# Substitutions in a minibinder against a GrpB family protein

The target is a GrpB family protein from Bacteriovoracales.

Target sequence: MKFYEAQDYQDKVNEIFKDLESELSQHLVNVRIIHIGASSIPGAVSKGDLDVFVGVDKKDFESSLVTIKNLGYVEKEGTLRTPQLCMMVTDKYNYDVALQVVVNGSEFEYFIKFRDFMITRPDLVEELNALKRSCSDLNPDDYRAKKSNWVQGILKNL

Starting binder: MERREIEELYRAFRRLAREIAKEYKENGESSSDKYNSNVSGSFRELVERLVNSSSLEEALEAVVKILVEQMDF

The two are predicted to dock like this:
Amino acid sequence: MKFYEAQDYQDKVNEIFKDLESELSQHLVNVRIIHIGASSIPGAVSKGDLDVFVGVDKKDFESSLVTIKNLGYVEKEGTLRTPQLCMMVTDKYNYDVALQVVVNGSEFEYFIKFRDFMITRPDLVEELNALKRSCSDLNPDDYRAKKSNWVQGILKNL
Amino acid sequence: MERREIEELYRAFRRLAREIAKEYKENGESSSDKYNSNVSGSFRELVERLVNSSSLEEALEAVVKILVEQMDF
């Protein structure tokens, strides 16, 4: 795994987000475009990927997927897919970019809730940063296992 | 404060577990056979663990793993 400190990637990812937001806004109706994931959390250590929440109304979900596909995105195989969620990716920004296209009001708005939670918890952001730094020699599957255990540990203390 | 925020996150994961399990249940045919054909081997295994879970703890473990694979944070 290769991780970057926030000062090394967040300016670049924010520039790409602005371009992406502008393009999607010009082609989609009634859309919510929100920066999510590690790169949206100030100070987060990250692989530097750009993850974007694209919220659309239920009636517009399928047509929005067609529009996004015509903008150079493809649906990512092997990911969670429901009538309310579709993950789409592109190479066109010369950067790792993924959209989570979500029906507004669905349970998949959790992407925003999780980001908001982490933003209010700089202590947990630093815990996760330390975990990521310790995983630089791990393969992706082992890293994801450690991260899932970390999340489960947070939930266990309820 | 801290406990309340974690409880809200916990409830969000519970609702997600229920929603995903509903969409991927085998009983009465999957509501989305096309979604099943797109599922990778390891992701499919996690979804099957979620659908067939016998406790809330098992369901939460599975959904957390699914969501960690879905998006990096």
């Amino acid at each position: 795994m290769k991780f970057y400190e926030a000062q090394d990637y967040q300016d670049k990812v924010n520039e790409i987000f602005k371009d992406l937001e502008s393009e999607l806004s010009q082609h989609l109706v009634n859309v919510r475009i929100i920066h999510i994931g590690a790169s949206s959390i100030p100070g987060a250590v990250s692989k530097g990927d750009l993850d974007v929440f694209v919220g659309v109304d239920k009636k517009d979900f399928e047509s929005s997927l067609v529009t996004i596909k015509n903008l150079g995105y493809v649906e990512k195989e092997g990911t969670l897919r429901t009538p309310q969620l579709c993950m789409m990716v592109t190479d066109k920004y010369n950067y790792d970019v993924a959209l989570q296209v979500v029906v507004n009001g669905s349970e998949f708005e959790y992407f925003i809730k999780f980001r908001d939670f982490m933003i209010t918890r700089p202590d947990l952001v630093e815990e996760l940063n330390a975990l990521k730094r310790s995983c630089s020699d791990l393969n992706p599957d082992d890293y994801r296992a450690k991260k899932s255990n970390w999340v489960q540990g947070i939930l266990k203390n309820l | 404060m801290e406990r309340r925020e974690i409880e809200e996150l916990y409830r969000a994961f519970r609702r997600l577990a229920r929603e995903i399990a509903k969409e991927y249940k085998e009983n009465g045919e999957s509501s989305s056979d096309k979604y099943n054909s797109n599922v990778s081997g390891s992701f499919r295994e996690l979804v099957e663990r979620l659908v067939n879970s016998s406790s809330l703890e098992e369901a939460l473990e599975a959904v957390v793993k699914i969501l960690v694979e879905q998006m990096d944070f």

Every structure here is computed, and every binding outcome is inferred from those structures rather than measured.

## The binder's ends and central loop

Q: Binder Arg3, in helix 1, grazes target Leu158. Asp72, in the tail loop, bonds backbone to backbone with target Ala38 and forms a salt bridge with target Lys147. Does changing arginine 3 to tyrosine and aspartate 72 to tyrosine weaken or strengthen the predicted association?

A: It weakens it greatly, and the mutant cannot be placed reliably. Losing the salt bridge may matter, but neither substitution is tested alone.

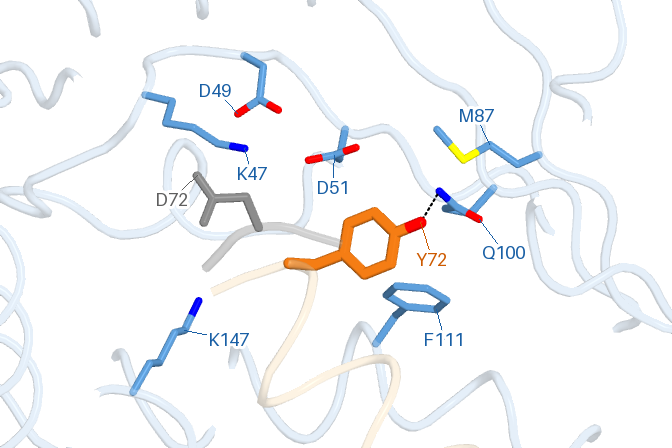
Aspartate 72 to tyrosine near target Lys47, Asp49 and Lys147, with the old side chain gray, the new one orange and target residues blue. The close-ups each come from a single predicted structure, whose polar contacts are dashed; the discussion ignores those that don't recur across predictions.

Q: Binder Glu2 pairs with target Arg121, and Tyr35, in the central loop, lies against target Arg81, Thr82 and Pro83. Do glutamate 2 to asparagine and tyrosine 35 to valine undermine the starting design's predicted binding?

A: Yes, severely. Asn2 only brushes the arginine, and Val35 makes no lasting contact. A neutral amide cannot form a salt bridge, which may contribute.

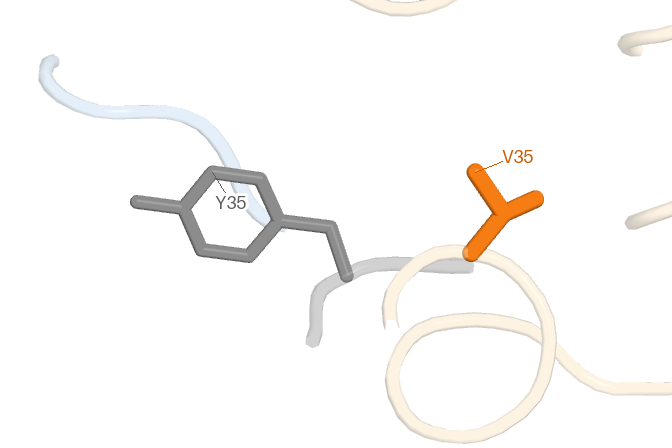
Tyrosine 35 to valine, with the old binder laid onto the new pose and no target residue close enough to draw.

Q: Binder Tyr35 has the same contacts, and Val68, in helix 3, meets target Arg144, Lys147 and Ser148. Do tyrosine 35 to aspartate and valine 68 to alanine favor or disfavor predicted binding?

A: They favor it, and this mutant becomes the current lead. Asp35 has no stable partner and Ala68 just reaches target Lys147, while binder Phe13 gains target Tyr110. The contacts do not explain the gain, but Tyr35 appears dispensable.

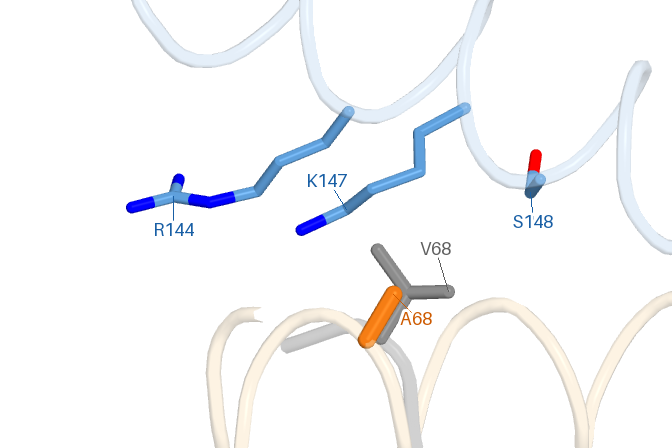
Valine 68 to alanine beside target Arg144, Lys147 and Ser148.

## Hydrophobic contacts of the helices and tail

Q: Binder Phe43, in helix 2, covers target Gly78, Thr79 and Leu80. The terminal Phe73 rests among target Phe114, Lys147 and Val151. True or false: phenylalanine 43 to tyrosine with phenylalanine 73 to leucine is predicted to outperform the current lead.

A: False, it falls far behind, with no dependable placement. Either an added hydroxyl at 43 or a missing ring at 73 could spoil the fit.

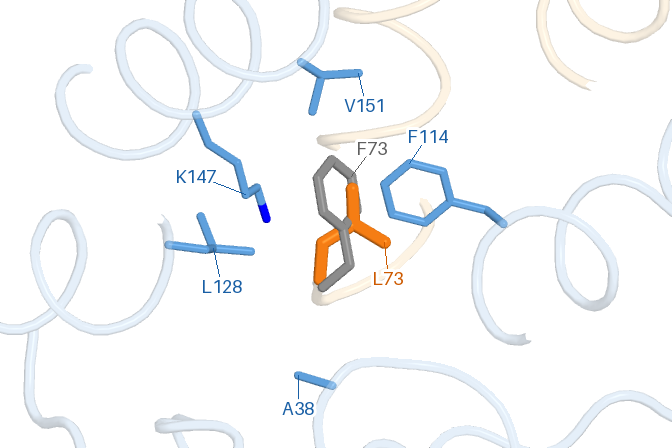
Phenylalanine 73 to leucine near target Phe114, Leu128, Lys147 and Val151.

Q: Binder Glu19, in helix 1, skims target Gln84, Glu107 and Phe108, and Phe73 sits as before. Do glutamate 19 to lysine and phenylalanine 73 to tryptophan weaken or strengthen the modelled association?

A: They weaken it sharply. Lys19 hydrogen-bonds to target Gln84 and Trp73 adds target Tyr110, but binder Gln70 loses target Phe111 and its backbone bond to target Gln100. The larger ring may displace the neighboring residues.

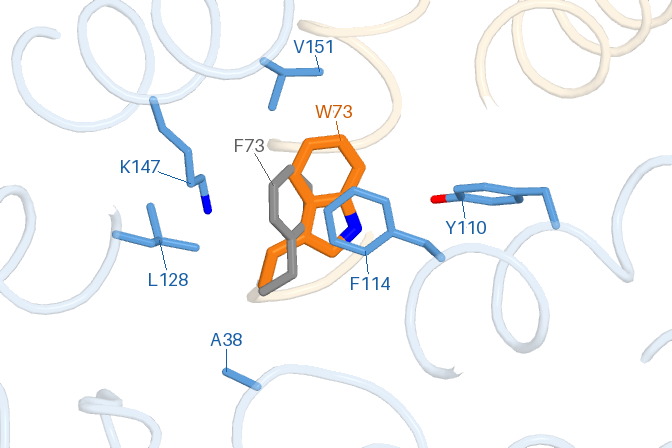
Phenylalanine 73 to tryptophan among target Tyr110, Phe114, Lys147 and Val151.

Q: In helix 1, binder Glu7 touches target Leu158, and Leu9 nestles against target Phe114, Phe117 and Leu155. Do glutamate 7 to tyrosine and leucine 9 to phenylalanine undermine the current lead's predicted binding?

A: Yes, badly, and no convincing complex emerges. A rigid ring may crowd the patch that leucine fits, though Tyr7 could also be responsible.

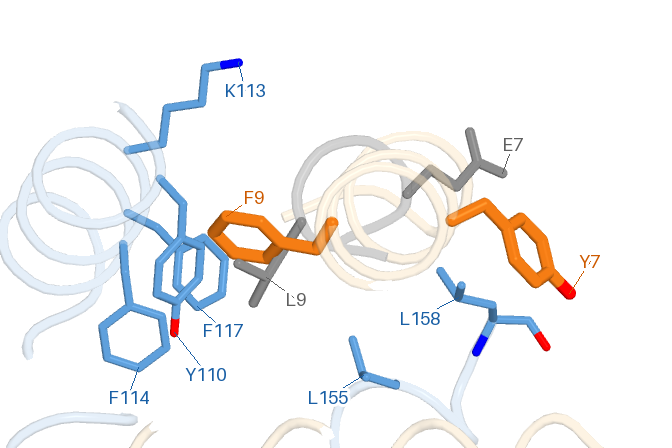
Leucine 9 to phenylalanine and glutamate 7 to tyrosine, laid onto the earlier pose near target Phe114, Phe117, Leu155 and Leu158.

Q: Binder Phe43 lies over target Leu80, and Asp72 sits by target Lys47 and Lys147. Comment on whether phenylalanine 43 to leucine with aspartate 72 to leucine favors predicted binding.

A: It strongly disfavors it, leaving the binder's position uncertain. Leucine cannot balance the lysines' charge, and the smaller residue at 43 may add to the loss.

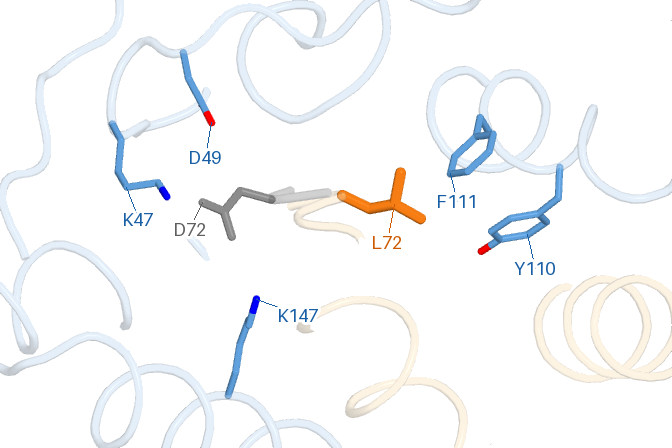
Aspartate 72 to leucine near target Lys47, Asp49 and Lys147.

Q: Binder Glu5, in helix 1, leans on target Phe117, while Ala62, in helix 3, has no regular target partner. True or false: glutamate 5 to alanine with alanine 62 to leucine is expected to beat the current lead.

A: False, they roughly tie, and the lead stays. Ala5 still reaches target Phe117 and Leu62 stays off the interface, so the charge at 5 seems unnecessary.

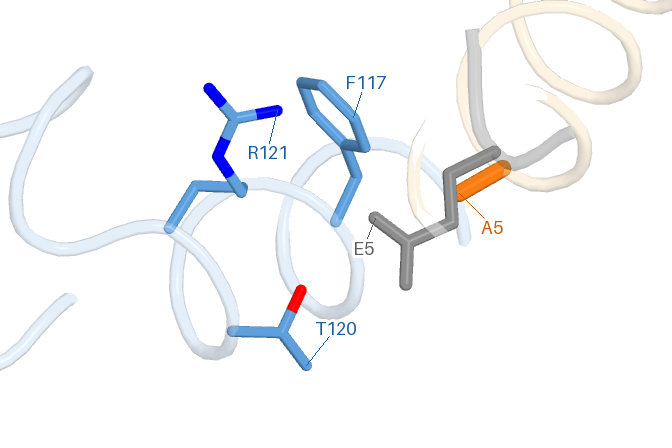
Glutamate 5 to alanine beside target Phe117, Thr120 and Arg121.

## The tail and the target loops

Q: Binder Ser37, in the central loop, makes no persistent target contact. Met71, in the tail, touches target Ile36, Gly37, Asp51 and Phe111. Do serine 37 to lysine and methionine 71 to valine weaken or strengthen the predicted association?

A: They strengthen it, and this mutant becomes the current lead. Val71 trades target Gly37 for Gln100, and binder Leu9 and Leu67 gain target Tyr110 and Phe111, respectively. A compact side chain may let the binder seat better, although Lys37, without lasting contacts, could help indirectly.

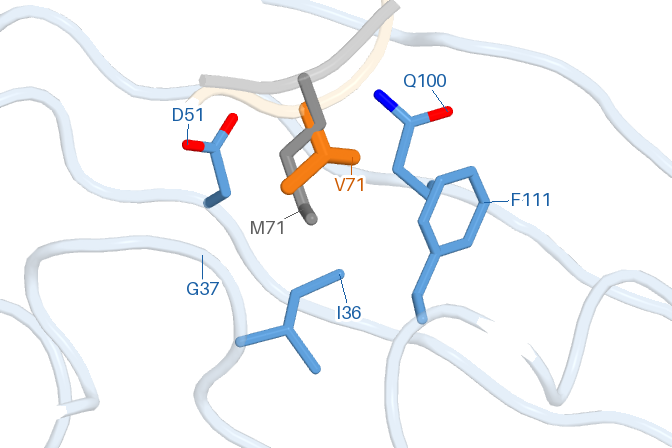
Methionine 71 to valine among target Ile36, Gly37, Asp51, Gln100 and Phe111.

Q: Binder Glu23, in helix 1, meets target Thr82 and Pro83, and Glu69, in helix 3, pairs with target Arg144. Do glutamate 23 to leucine and glutamate 69 to tyrosine undermine predicted binding?

A: Yes, they undermine it. Leu23 keeps the same neighbors, while Tyr69 loses the salt bridge but hydrogen-bonds to target Asp141. These contacts do not single out a cause.

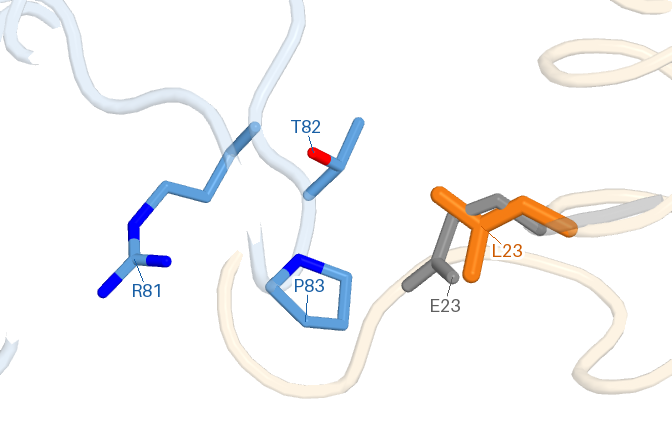
Glutamate 23 to leucine beside target Arg81, Thr82 and Pro83.

Q: Binder Ile20, in helix 1, contacts target Leu80 and Phe108, and Phe73 now also reaches target Leu128. Do isoleucine 20 to valine and phenylalanine 73 to tyrosine favor or disfavor computed binding?

A: They heavily disfavor it, and no trustworthy pose results. The shorter valine may leave a hydrophobic gap, but the two effects cannot be separated.

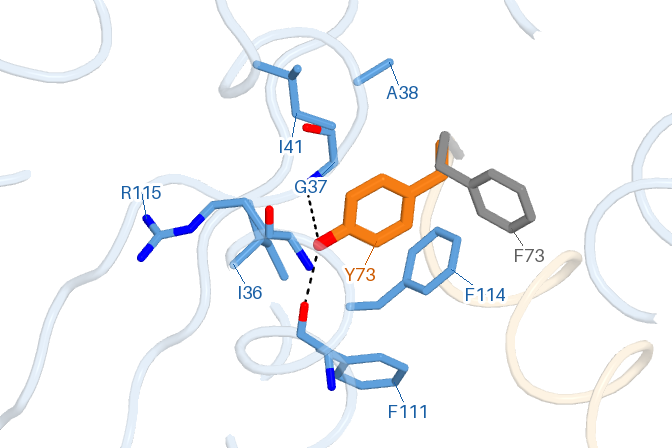
Phenylalanine 73 to tyrosine near target Gly37, Phe111, Phe114 and Arg115.

Q: Binder Glu69 pairs with target Arg144, and Phe73 occupies its largely hydrophobic site. True or false: glutamate 69 to tyrosine with phenylalanine 73 to tyrosine is predicted to outperform the current lead.

A: False, they are about level, and the lead is unchanged. Tyr69 still touches target Arg144. Tyr73 shifts toward target Ile41 and Arg115 and hydrogen-bonds to the backbone of target Gly37 and Phe111. Both tyrosines can thus be tolerated, casting suspicion on Leu23 and Val20 in the preceding mutants.

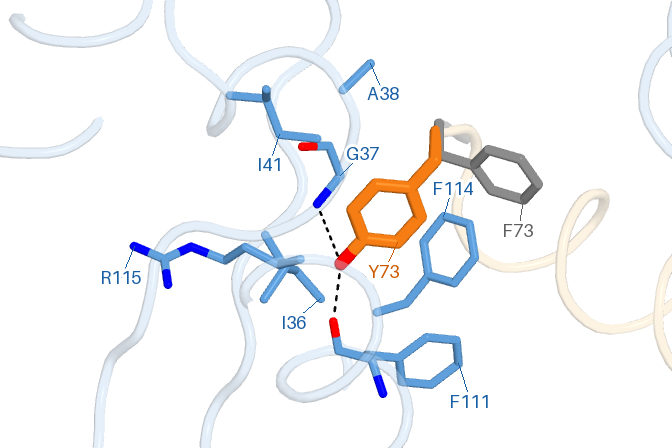
Phenylalanine 73 to tyrosine among target Gly37, Ile41, Phe111, Phe114 and Arg115.

Q: Binder Gln70, ending helix 3, hydrogen-bonds to target Gln100 and the backbone of target Leu80, and Phe73 lies against target Phe114. Do glutamine 70 to asparagine and phenylalanine 73 to tyrosine weaken or strengthen the predicted association?

A: They weaken it drastically, and the docking becomes unreliable. Since Tyr73 can be accommodated, the likelier cause is an amide too short to reach its partners.

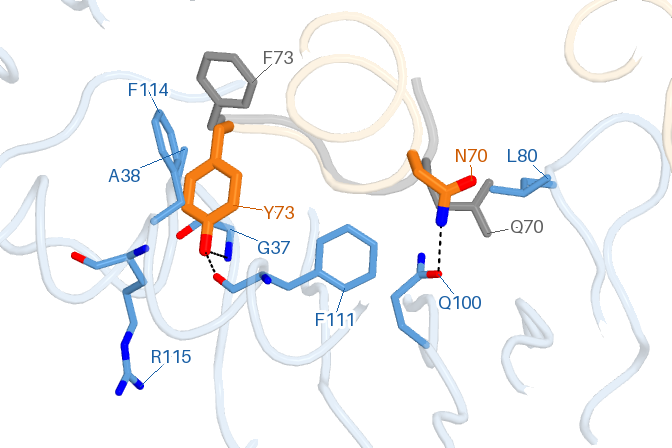
Glutamine 70 to asparagine and phenylalanine 73 to tyrosine near target Leu80, Gln100, Phe111 and Phe114.

## Charged contacts and their neighbors

Q: Binder Arg15, in helix 1, forms a salt bridge with target Glu107, as Asp72 does with target Lys147. Do arginine 15 to tyrosine and aspartate 72 to phenylalanine undermine modelled binding?

A: Yes, profoundly, and the mutant finds no credible position. Neither ring carries a charge, so losing either pairing could contribute.

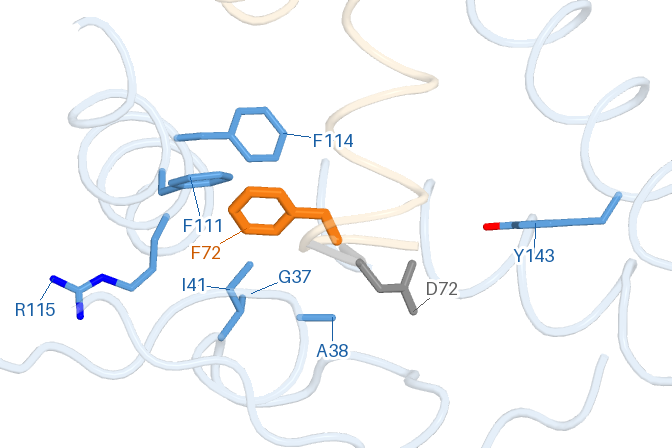
Aspartate 72 to phenylalanine near target Ala38, Phe111, Phe114 and Tyr143.

Q: Binder Arg15 pairs with target Glu107, and Val71 fits among target Ile36, Asp51, Gln100 and Phe111. Comment on whether arginine 15 to lysine with valine 71 to isoleucine favors predicted binding.

A: It disfavors it. Lys15 touches the glutamate without a salt bridge. Ile71 reverts to methionine's contacts, and binder Leu9 loses target Tyr110. Arginine's reach, valine's compactness or both may matter.

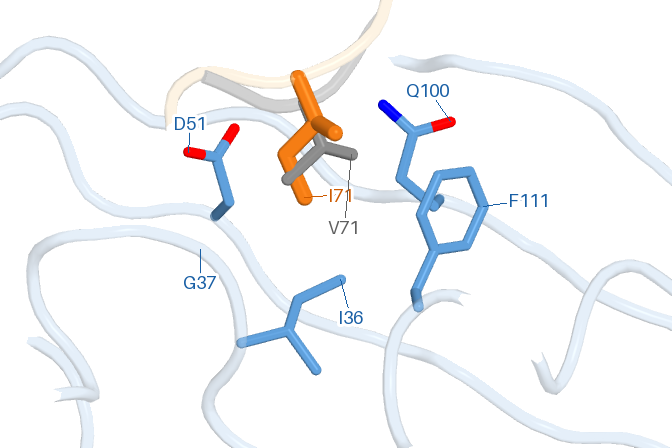
Valine 71 to isoleucine among target Ile36, Gly37, Asp51, Gln100 and Phe111.

Q: Binder Phe43 covers target Gly78 through Leu80, and Glu61, in helix 3, touches target Gln152. True or false: phenylalanine 43 to tyrosine with glutamate 61 to histidine is expected to surpass the current lead.

A: False, it does far worse. His61 keeps its partner, but Tyr43 loses target Leu80, the pose shifts, and binder Glu2 parts from target Arg121. Every replacement of Phe43 accompanies a large loss, suggesting a close fit, though none is isolated.

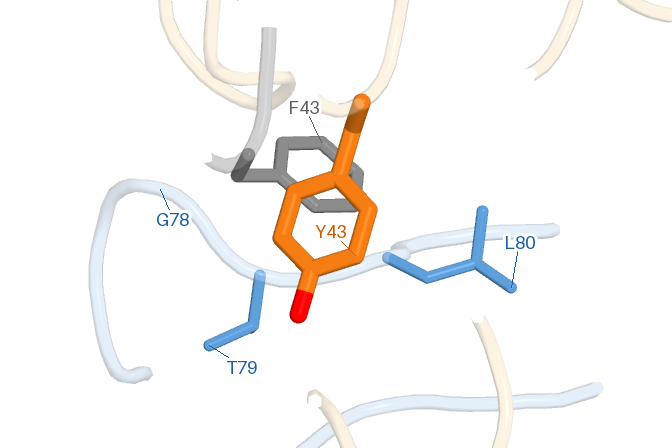
Phenylalanine 43 to tyrosine beside target Gly78, Thr79 and Leu80.

Q: Binder Leu67, in helix 3, rests against target Tyr110 and Phe111, and Asp72 pairs with target Lys147. Do leucine 67 to asparagine and aspartate 72 to glutamate weaken or strengthen the predicted association?

A: They weaken it greatly. Glu72 keeps the salt bridge and adds a hydrogen bond to target Tyr143. Asn67 hydrogen-bonds to target Tyr110 but loses Phe111. A polar amide probably suits this aromatic patch poorly, though the longer acid may share the blame.

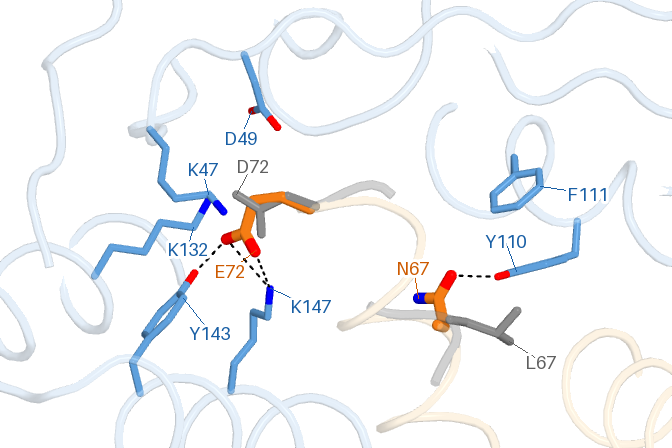
Leucine 67 to asparagine and aspartate 72 to glutamate near target Tyr110, Phe111, Tyr143 and Lys147.

## The whole interface

The best design carries tyrosine 35 to aspartate, serine 37 to lysine, methionine 71 to valine and valine 68 to alanine. It is predicted to bind far better than the start, with a confidently modelled interface.

Final binder: MERREIEELYRAFRRLAREIAKEYKENGESSSDKDNKNVSGSFRELVERLVNSSSLEEALEAVVKILAEQVDF

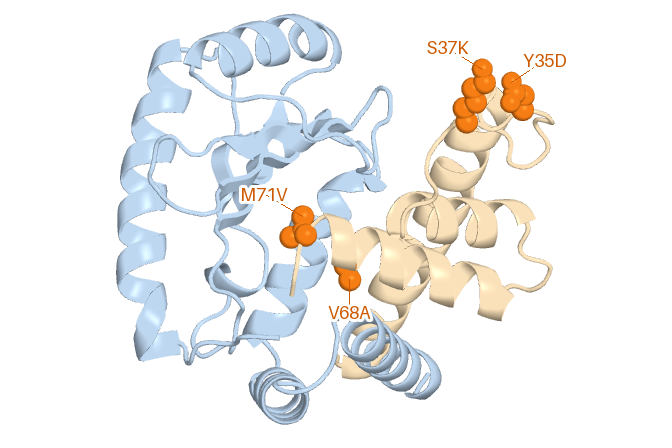
The final complex, with the target pale blue, the binder pale orange and side chains that differ from the start as orange spheres.

Because substitutions come in pairs, single-position preferences remain inferences. The predictions favor hydrophobic binder residues Ile6, Leu9, Phe13, Leu16 and Leu67 against the target surface around Tyr110, Phe114, Phe117 and Leu155, with binder Ile20 and Phe43 covering target Leu80.

Around the binder's tail, they favor a small residue at 68, glutamine's long amide at 70, compact valine at 71, aspartate at 72, and phenylalanine or sometimes tyrosine at 73. They also favor keeping binder Glu2 and Arg15 paired with target Arg121 and Glu107.

Binder positions 5 and 62 look permissive. The changes to avoid, as modelled, are uncharged bulk at 72, shorter side chains at 20 or 70, a polar residue at 67, a ring at 9, leucine or tryptophan at 73, and tyrosine or leucine in place of Phe43.